Researcher: The target is a response regulatory domain-containing protein from Maribacter. Its site of interest spans helices and neighboring loops, and the binder is a 92-residue minibinder.

The target sequence is: MSMNYQLLLIEDDPIFTFLLEKGIKSVELKGEISNFLNGLTAIDHLKNEFSRENNYVIFLDLNMPVMNGWEFMDEFEKLGNTDNCLLFVLTSSAYQQDLDKLKSMPLVTDFITKPITEYNLKGIKEVVEKKFEK

The starting binder sequence is: GIREFEYEGFPTYEVPVLYVIPTSGELKLYYVIIMKVEDEDGNPRYDYKVFDANGKPVGVEVDFDKDDYEELLDFLEDRNYKAYLYILRRNQ

In silico complex, binder last:
């Protein structure tokens, strides 16, 4: 079964974004990739384009200017029913309080501590396929 | 500048890459480590790793080949990044 997802990459570092796009393609996680350099442009996009007919896979960096990942998640939750979305949080922090907070948030599908490996991406692909492909 | 050395018997290059994050104007420094190795047929191949200014791996660990390296340079050049990328491309 071939599935095309809306893959939202929300990250301000162009090198990380390039590397992430290469990793996504290398594990054959298929979808239309949209890049956002901050949370504000990403949330504005979703407010204007969000559709219950689409399936969304969101890669969200916590540390961004303008609107950080924590602020993005607050706004994302206000969109209402997001059961057609999977949210993967990318963090540089091994700080336990941050990790505990992420674990407590039902909106967060999983979090990955950077650097992100091919093994991580294969795991994400499995979660995405299990959720959206029957 | 580019630093050249040998690592585990392979010619290895440390290439500093300096660029500006478009949204914040923040200046970022990364190091691309390039090791010139051989594939199974004896043809040259390049292994690449990207590290931040503190020596930590950047972001996503995937294997690069020569085509992936050229795509990285094109990607960075399209985003108005520093001349150090041009030096790296010329050594191919």
């Amino acid at each position: 079964m071939s599935m095309n997802y809306q893959l939202l990459l929300i990250e301000d570092d162009p090198i990380f974004t390039f590397l992430l796009e290469k990793g996504i393609k290398s594990v054959e996680l298929k979808g239309e990739i949209s890049n956002f350099l901050n949370g504000l442009t990403a949330i504005d996009h979703l407010k204007n384009e969000f559709s219950r007919e689409n399936n969304y896979v969101i890669f969200l960096d916590l540390n961004m200017p303008v609107m950080n990942g924590w602020e993005f998640m607050d706004e994302f939750e206000k969109l209402g029913n997001t059961d057609n979305c999977l949210l993967f949080v990318l963090t540089s922090s091994a700080y336990q309080q941050d990790l505990d907070k992420l674990k407590s948030m039902p909106l967060v599908t999983d979090f990955i501590t950077k650097p992100i490996t091919e093994y991580n991406l294969k795991g994400i692909k499995e979660v995405v396929e299990k959720k959206f492909e029957k | 500048g580019i630093r050249e050395f040998e690592y585990e018997g392979f010619p290895t290059y440390e290439v500093p890459v300096l660029y500006v994050i478009p949204t914040s104007g923040e200046l970022k420094l990364y190091y691309v480590i390039i090791m010139k190795v051989e594939d199974e047929d004896g043809n040259p191949r390049y292994d690449y790793k990207v590290f931040d200014a503190n020596g930590k791996p950047v972001g996503v660990e995937v294997d690069f080949d020569k085509d992936d390296y050229e795509e990285l340079l094109d990607f960075l050049e399209d985003r108005n990044y520093k001349a150090y990328l041009y030096i790296l491309r010329r050594n191919q």

What does the site offer?

Modeller: The target's helices contribute P14, I15, F16, F18, L19, L20, K22, G23, K25, S26 and E118. Its loops add D12, D13, L37, P65, V66, S92, P115, I116 and T117. Every structure and binding outcome here is a computed prediction, with nothing measured in an assay.

Researcher: What happens with G to K at position 59, in a binder loop?

Modeller: This design is predicted to bind worse than the start. Neither version has a reliable placement on the target, so contacts cannot explain the difference. Lysine adds a long, positive side chain and takes away some of glycine's backbone freedom.

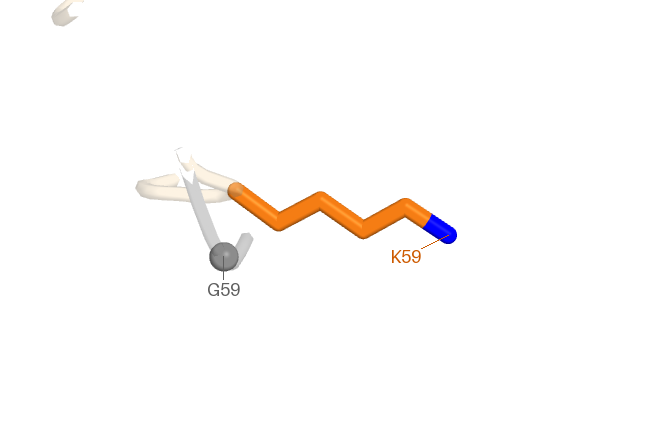
G to K at position 59, with the old binder laid onto the new pose, the old residue gray and the new one orange; target residues would be blue, but none is close enough to draw. Each close-up shows one of several predicted models, with close polar atoms joined by dashes; the text goes by what most predictions agree on, which may be fewer bonds.

Researcher: And G to E at position 59?

Modeller: That is also computed to be unfavorable, and the placement remains uncertain. Since both charges fare worse than glycine, the loop may need flexibility or a small residue here.

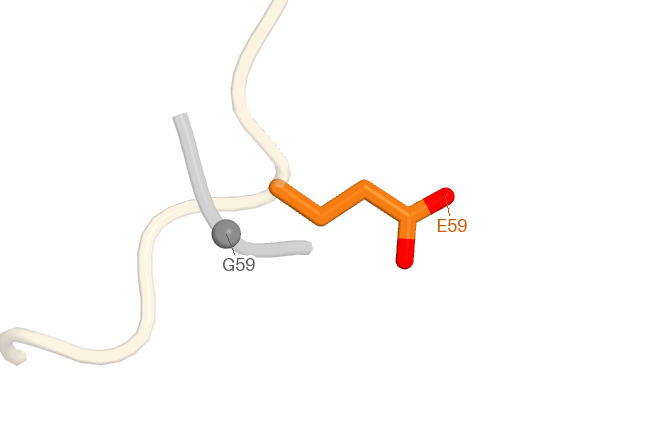
G to E at position 59, with the old binder laid onto the new pose and no target residue near enough to show.

Researcher: How about L to K at position 72, in the binder's helix?

Modeller: It is predicted to bind worse than the start, again without a dependable pose. Lysine is costly to bury, so it may spoil packing that leucine can supply. L72 stays.

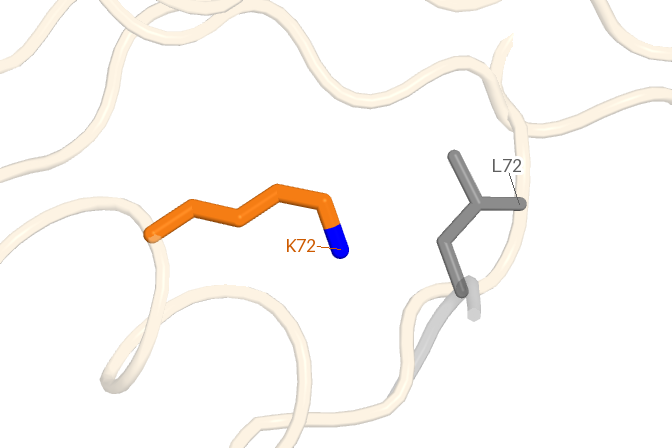
L to K at position 72, with the old binder overlaid on the new pose and no target residue in range.

Researcher: In the same helix, what does D to I at position 68 do?

Modeller: The mutation is computed to be unfavorable. It trades a negative charge for a branched hydrocarbon, but with neither design settled on the target, I cannot point to a lost interaction.

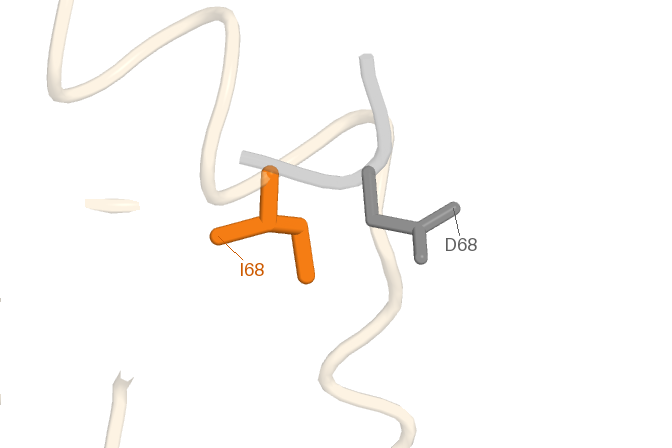
D to I at position 68, with the old binder superimposed on the new pose and no target residue nearby.

Researcher: What about F to E at position 64, on the binder's fifth strand?

Modeller: This one is predicted to bind worse than the start. A large aromatic side chain becomes an acid, which could remove useful hydrophobic surface, although the pose is too uncertain to confirm that.

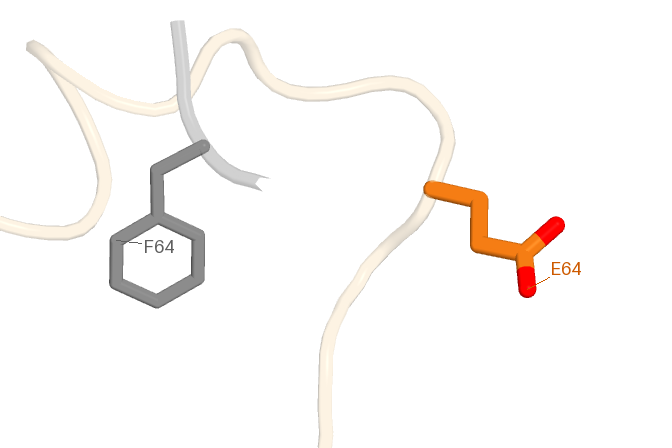
F to E at position 64, with the old binder laid onto the new pose and no target residue close enough to draw.

Researcher: And Y to V at position 81, in the helix?

Modeller: It is predicted to bind about as well as the start. Exchanging tyrosine's ring and hydroxyl for a small branched side chain leaves the placement unresolved, and the mutation is not kept.

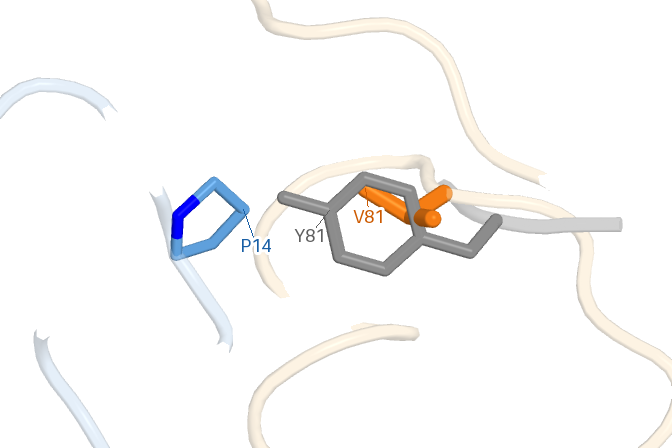
Y to V at position 81, shown with target P14.

Researcher: How does V to D at position 60, in a loop, fare?

Modeller: It is computed to be unfavorable, so the start remains the best design so far. There are no trustworthy contacts to compare. One possibility is that this position needs a nonpolar side chain, whereas aspartate prefers to stay in water.

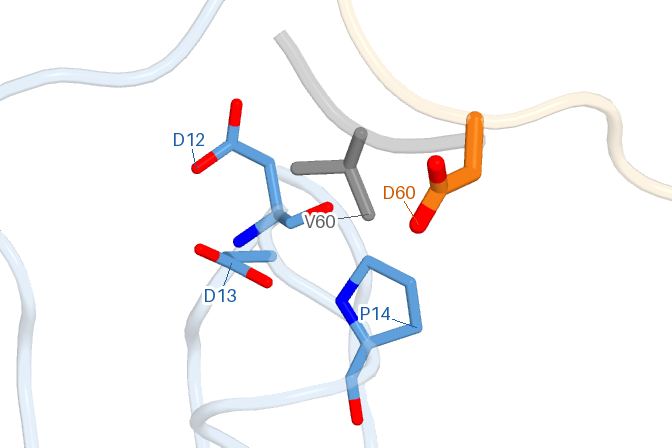
V to D at position 60, with the old binder overlaid on the new pose and target D12, D13 and P14 drawn.

Researcher: What about F to L at position 64, on the fifth strand?

Modeller: That design is predicted to bind better and becomes the best design so far. The binder now takes a well-defined position, with its L64 resting against target L19 and K22. Leucine suits both another leucine and the hydrocarbon stem of a lysine. With glutamate worse than phenylalanine and leucine better, I infer that this spot favors a hydrophobic side chain less bulky than an aromatic ring.

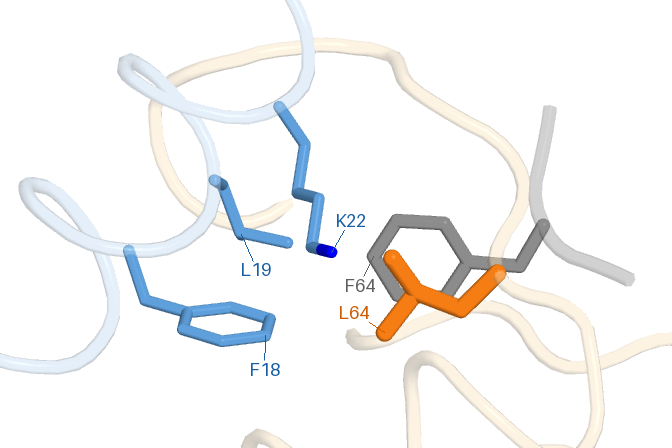
F to L at position 64, shown with target F18, L19 and K22.

Researcher: With L64 carried forward, what does S to Y at position 24, in a loop, do?

Modeller: The mutation is computed to be about neutral and is not kept. Serine has no lasting contact with the target, while tyrosine lies against target P65. Meanwhile, binder Y19 loses its hydrogen bond to target D13, binder Y30 stops packing there, and binder T23 leaves target L37. The gain and losses may cancel.

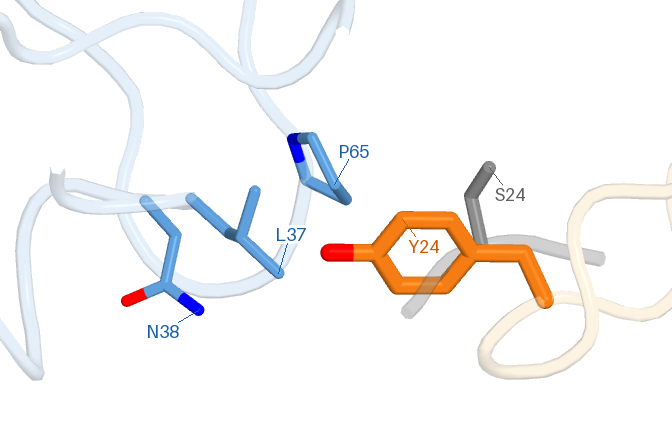
S to Y at position 24, shown with target L37, N38 and P65.

Researcher: And D to S at position 63, on the fifth strand?

Modeller: This is predicted to bind better, so S63 joins L64. Neither aspartate nor serine touches the target consistently in this comparison. Elsewhere, binder K56 gains a hydrogen bond to the backbone of target S92, while packing is lost between binder Y30 and target D13 and I15, and between binder Y81 and target P14. Those shifts do not clearly explain the result. Removing a negative charge might help at a site with acidic residues, but that is conjecture.

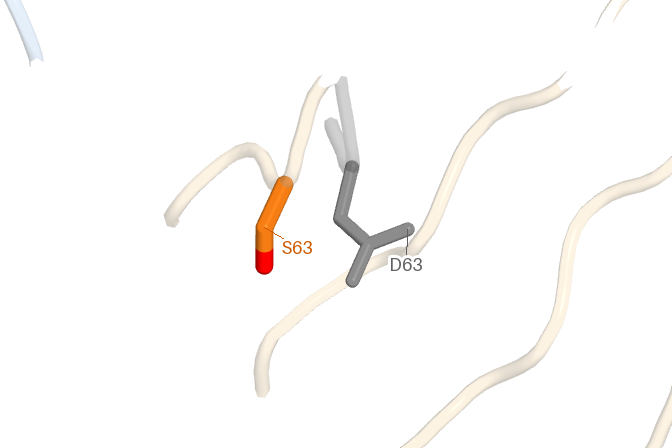
D to S at position 63, with no target residue close enough to draw.

Researcher: What comes of V to L at position 50, on the fourth strand?

Modeller: Predicted binding is essentially unchanged. Neither side chain engages the target steadily, so leucine's extra carbon appears to add nothing to the interface. V50 stays.

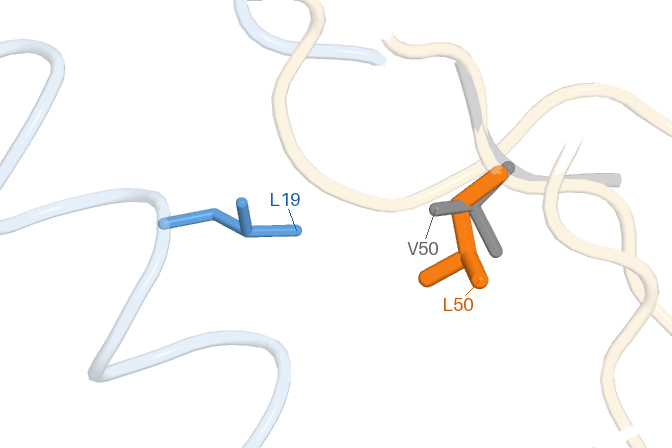
V to L at position 50, shown with target L19.

Researcher: How about I to M at position 21, on the second strand?

Modeller: It is computed to be favorable and is carried forward. Isoleucine only grazes target D12, whereas methionine lies against both D12 and D13. The neighboring binder P22 also gains contact with target L37. Methionine cannot pair with the aspartates' charges, so the likely benefit is shape: its longer, unbranched chain can follow the surface of that target loop.

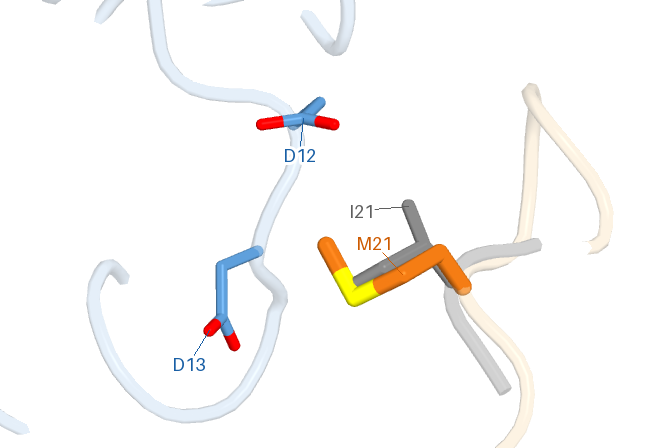
I to M at position 21, shown with target D12 and D13.

Researcher: What does S to T at position 24 do in the nearby binder loop?

Modeller: It is predicted to bind about the same as the best design so far. Serine brushes target P65 at this stage, and threonine, with its added methyl group, makes fuller contact. As with tyrosine, more contact with that proline brings no clear advantage, so S24 remains.

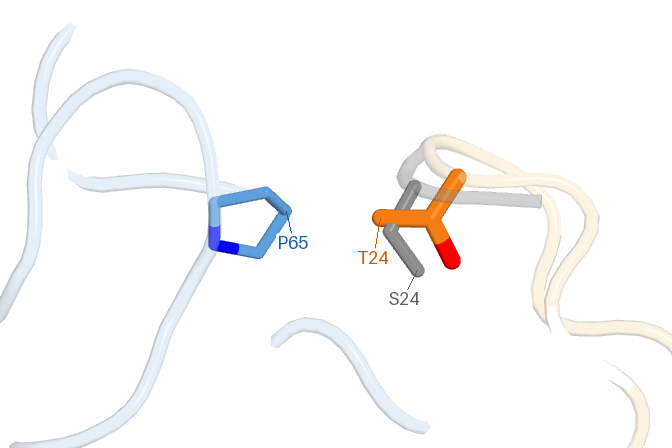
S to T at position 24, shown with target P65.

Researcher: And Y to R at position 48, on the fourth strand?

Modeller: That design is predicted to bind far worse. Tyrosine makes glancing contact with target L19. Arginine instead forms a salt bridge with target D13 and lies against I15 and F16, with the binder in a different pose. A charge may be poorly tolerated beside the hydrophobic target L19, and the new salt bridge apparently does not make up for the rearrangement.

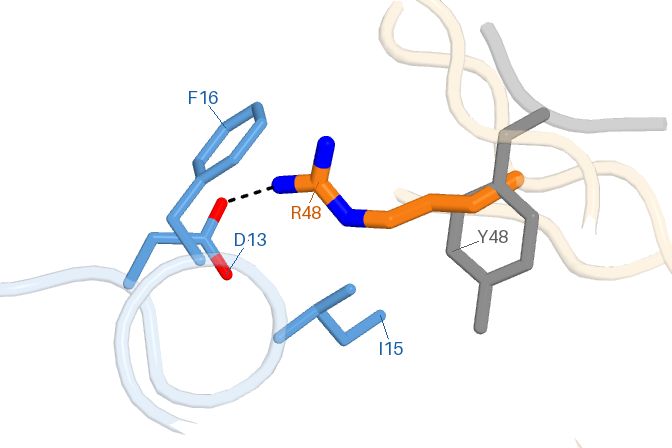
Y to R at position 48, with the old binder laid onto the new pose and target D13, I15 and F16 drawn.

Researcher: What about L to E at position 64?

Modeller: It is computed to be unfavorable, and leucine stays. Leucine rests against target K22, but glutamate holds no stable contact, despite having the opposite charge to that lysine. Binder G59 loses its backbone hydrogen bond with target I116, and binder V60 moves from target F16 and L19 to L121. Binder V50 and V58 pick up target L19 and F16, respectively, seemingly without compensating. This suggests that L64 helps keep the preceding loop seated.

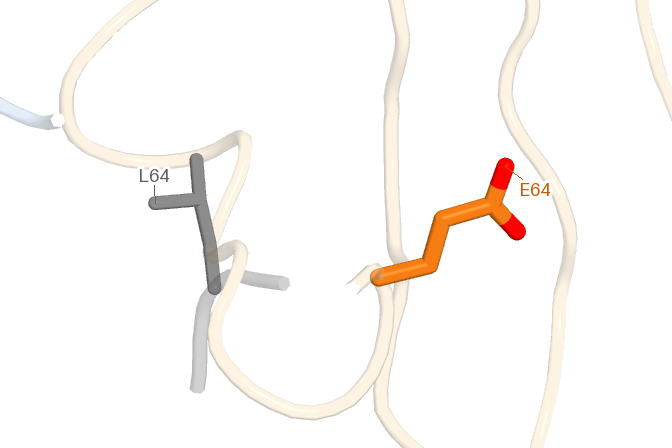
L to E at position 64, with the old binder overlaid on the new pose and no target residue in range.

Researcher: How does E to P at position 71, in the helix, fare?

Modeller: The design is predicted to bind worse. Glutamate contacts target F18 and forms a salt bridge with target K22. Proline touches both but cannot pair with the charge. Binder D68 also stops packing against target K22, and binder F75 against target P14. Proline lacks the backbone NH used in helical hydrogen bonds, so a disturbed helix could explain those wider losses.

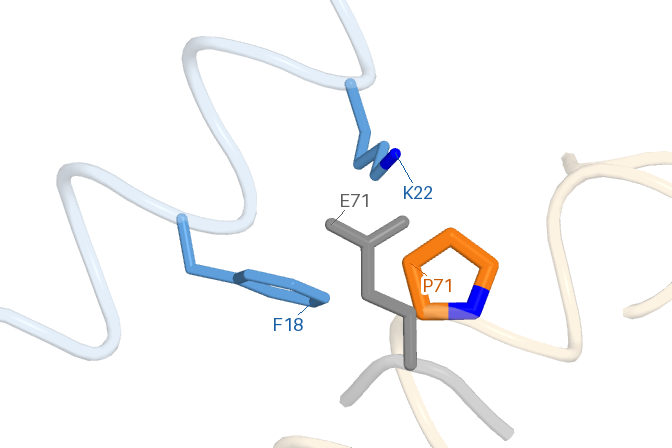
E to P at position 71, shown with target F18 and K22.

Researcher: And P to M at position 57, in a loop?

Modeller: The mutation is computed to be unfavorable, so P57 stays. Both residues sit against target P115, and the contacts do not account for the difference. Proline's rigid ring may hold the loop in a useful shape.

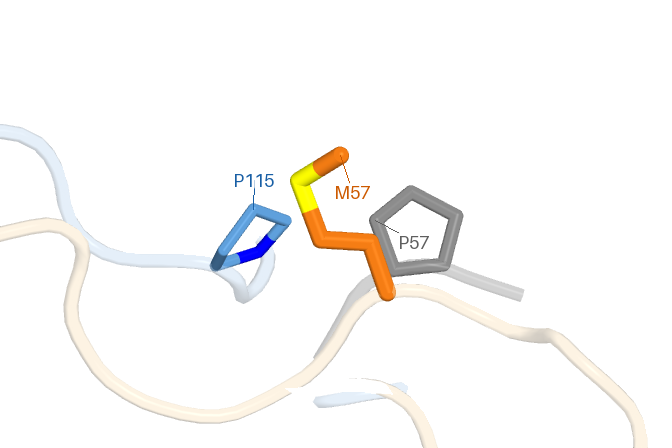
P to M at position 57, shown with target P115.

Researcher: What about Y to V at position 48?

Modeller: It is predicted to bind better and becomes the best design so far. Where tyrosine only skims target L19, valine packs against it. Valine is compact, nonpolar and well suited to a strand. Taken with the arginine result, this suggests that the position favors a small hydrophobic side chain over a large or charged one.

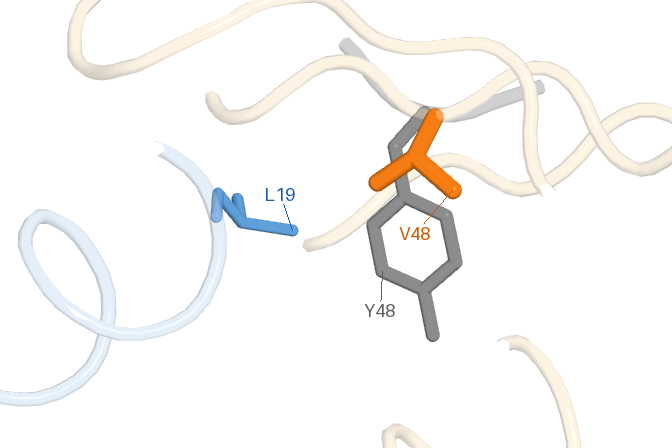
Y to V at position 48, shown with target L19.

Researcher: What does Y to K at position 30, on the third strand, do?

Modeller: It is computed to be favorable and is kept. In the preceding design, tyrosine hydrogen-bonds to target D13 and lies against D13 and I15. Lysine replaces those interactions with a salt bridge to D13. Binder Y19 gains packing against target D13 and binder E61 against target T117, while binder E71 loses target F18. Charge pairing probably helps, though the other shifts may contribute.

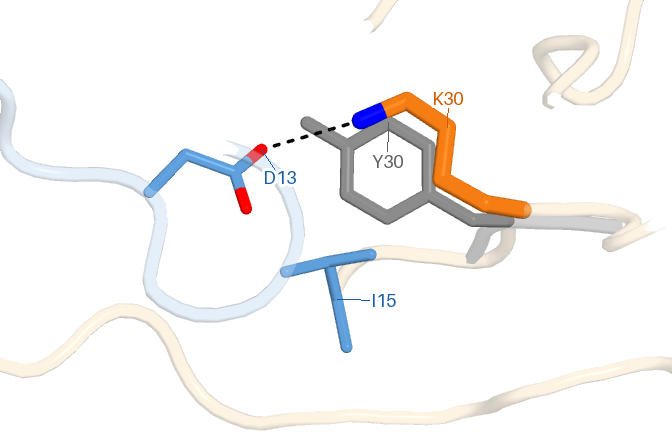
Y to K at position 30, shown with target D13 and I15.

Researcher: Which design is best overall?

Modeller: The one combining I to M at position 21, Y to K at position 30, Y to V at position 48, D to S at position 63 and F to L at position 64. It is predicted to bind far better than the start, with a confidently modelled interface.

Its sequence is: GIREFEYEGFPTYEVPVLYVMPTSGELKLKYVIIMKVEDEDGNPRYDVKVFDANGKPVGVEVSLDKDDYEELLDFLEDRNYKAYLYILRRNQ

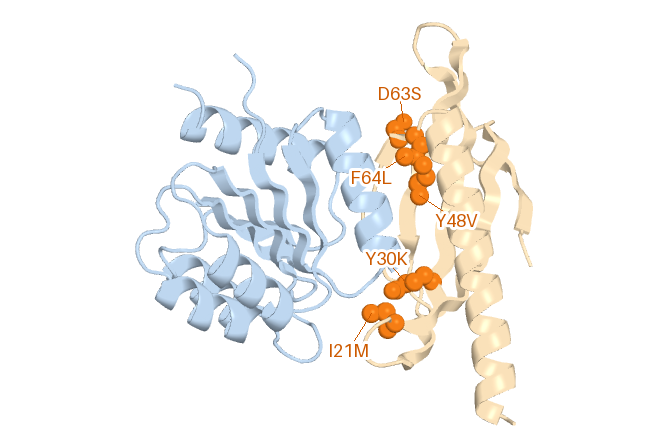
The whole final complex, with the target pale blue, the binder pale orange and side chains that differ from the start as orange spheres.

Researcher: So what does this target want from a binder?

Modeller: The predictions favor nonpolar side chains over the target helix running through P14 to G23. Binder V48 meets target L19, and binder V60 meets target F16, L19, L20 and I116. Binder V62 and L64 cover target G23 and K22, while binder L72 and F75 together cover target P14, I15, F18 and L19. At positions 48 and 64, compact aliphatic residues fare better than aromatic ones.

Around that patch, they favor complementary charges and a close fit. Binder K30 pairs with target D13, which also hydrogen-bonds to binder Y19, and the flexible binder M21 follows target D12 and D13. The binder's acidic D68 and E71 pair with target K22, with D68 also reaching target K25. Along another edge, binder G59 and E61 make backbone hydrogen bonds with target I116, binder S63 has a backbone hydrogen bond to target E118, and binder P57 rests on target P115.

The predictions argue against the charged replacements at binder positions 48, 59, 60, 64 and 72, against isoleucine at 68 or proline at 71, and against exchanging P57 for methionine. They show no clear reward for extra bulk at 24 or 50, and they favor a new salt bridge where the hydrophobic packing stays largely in place.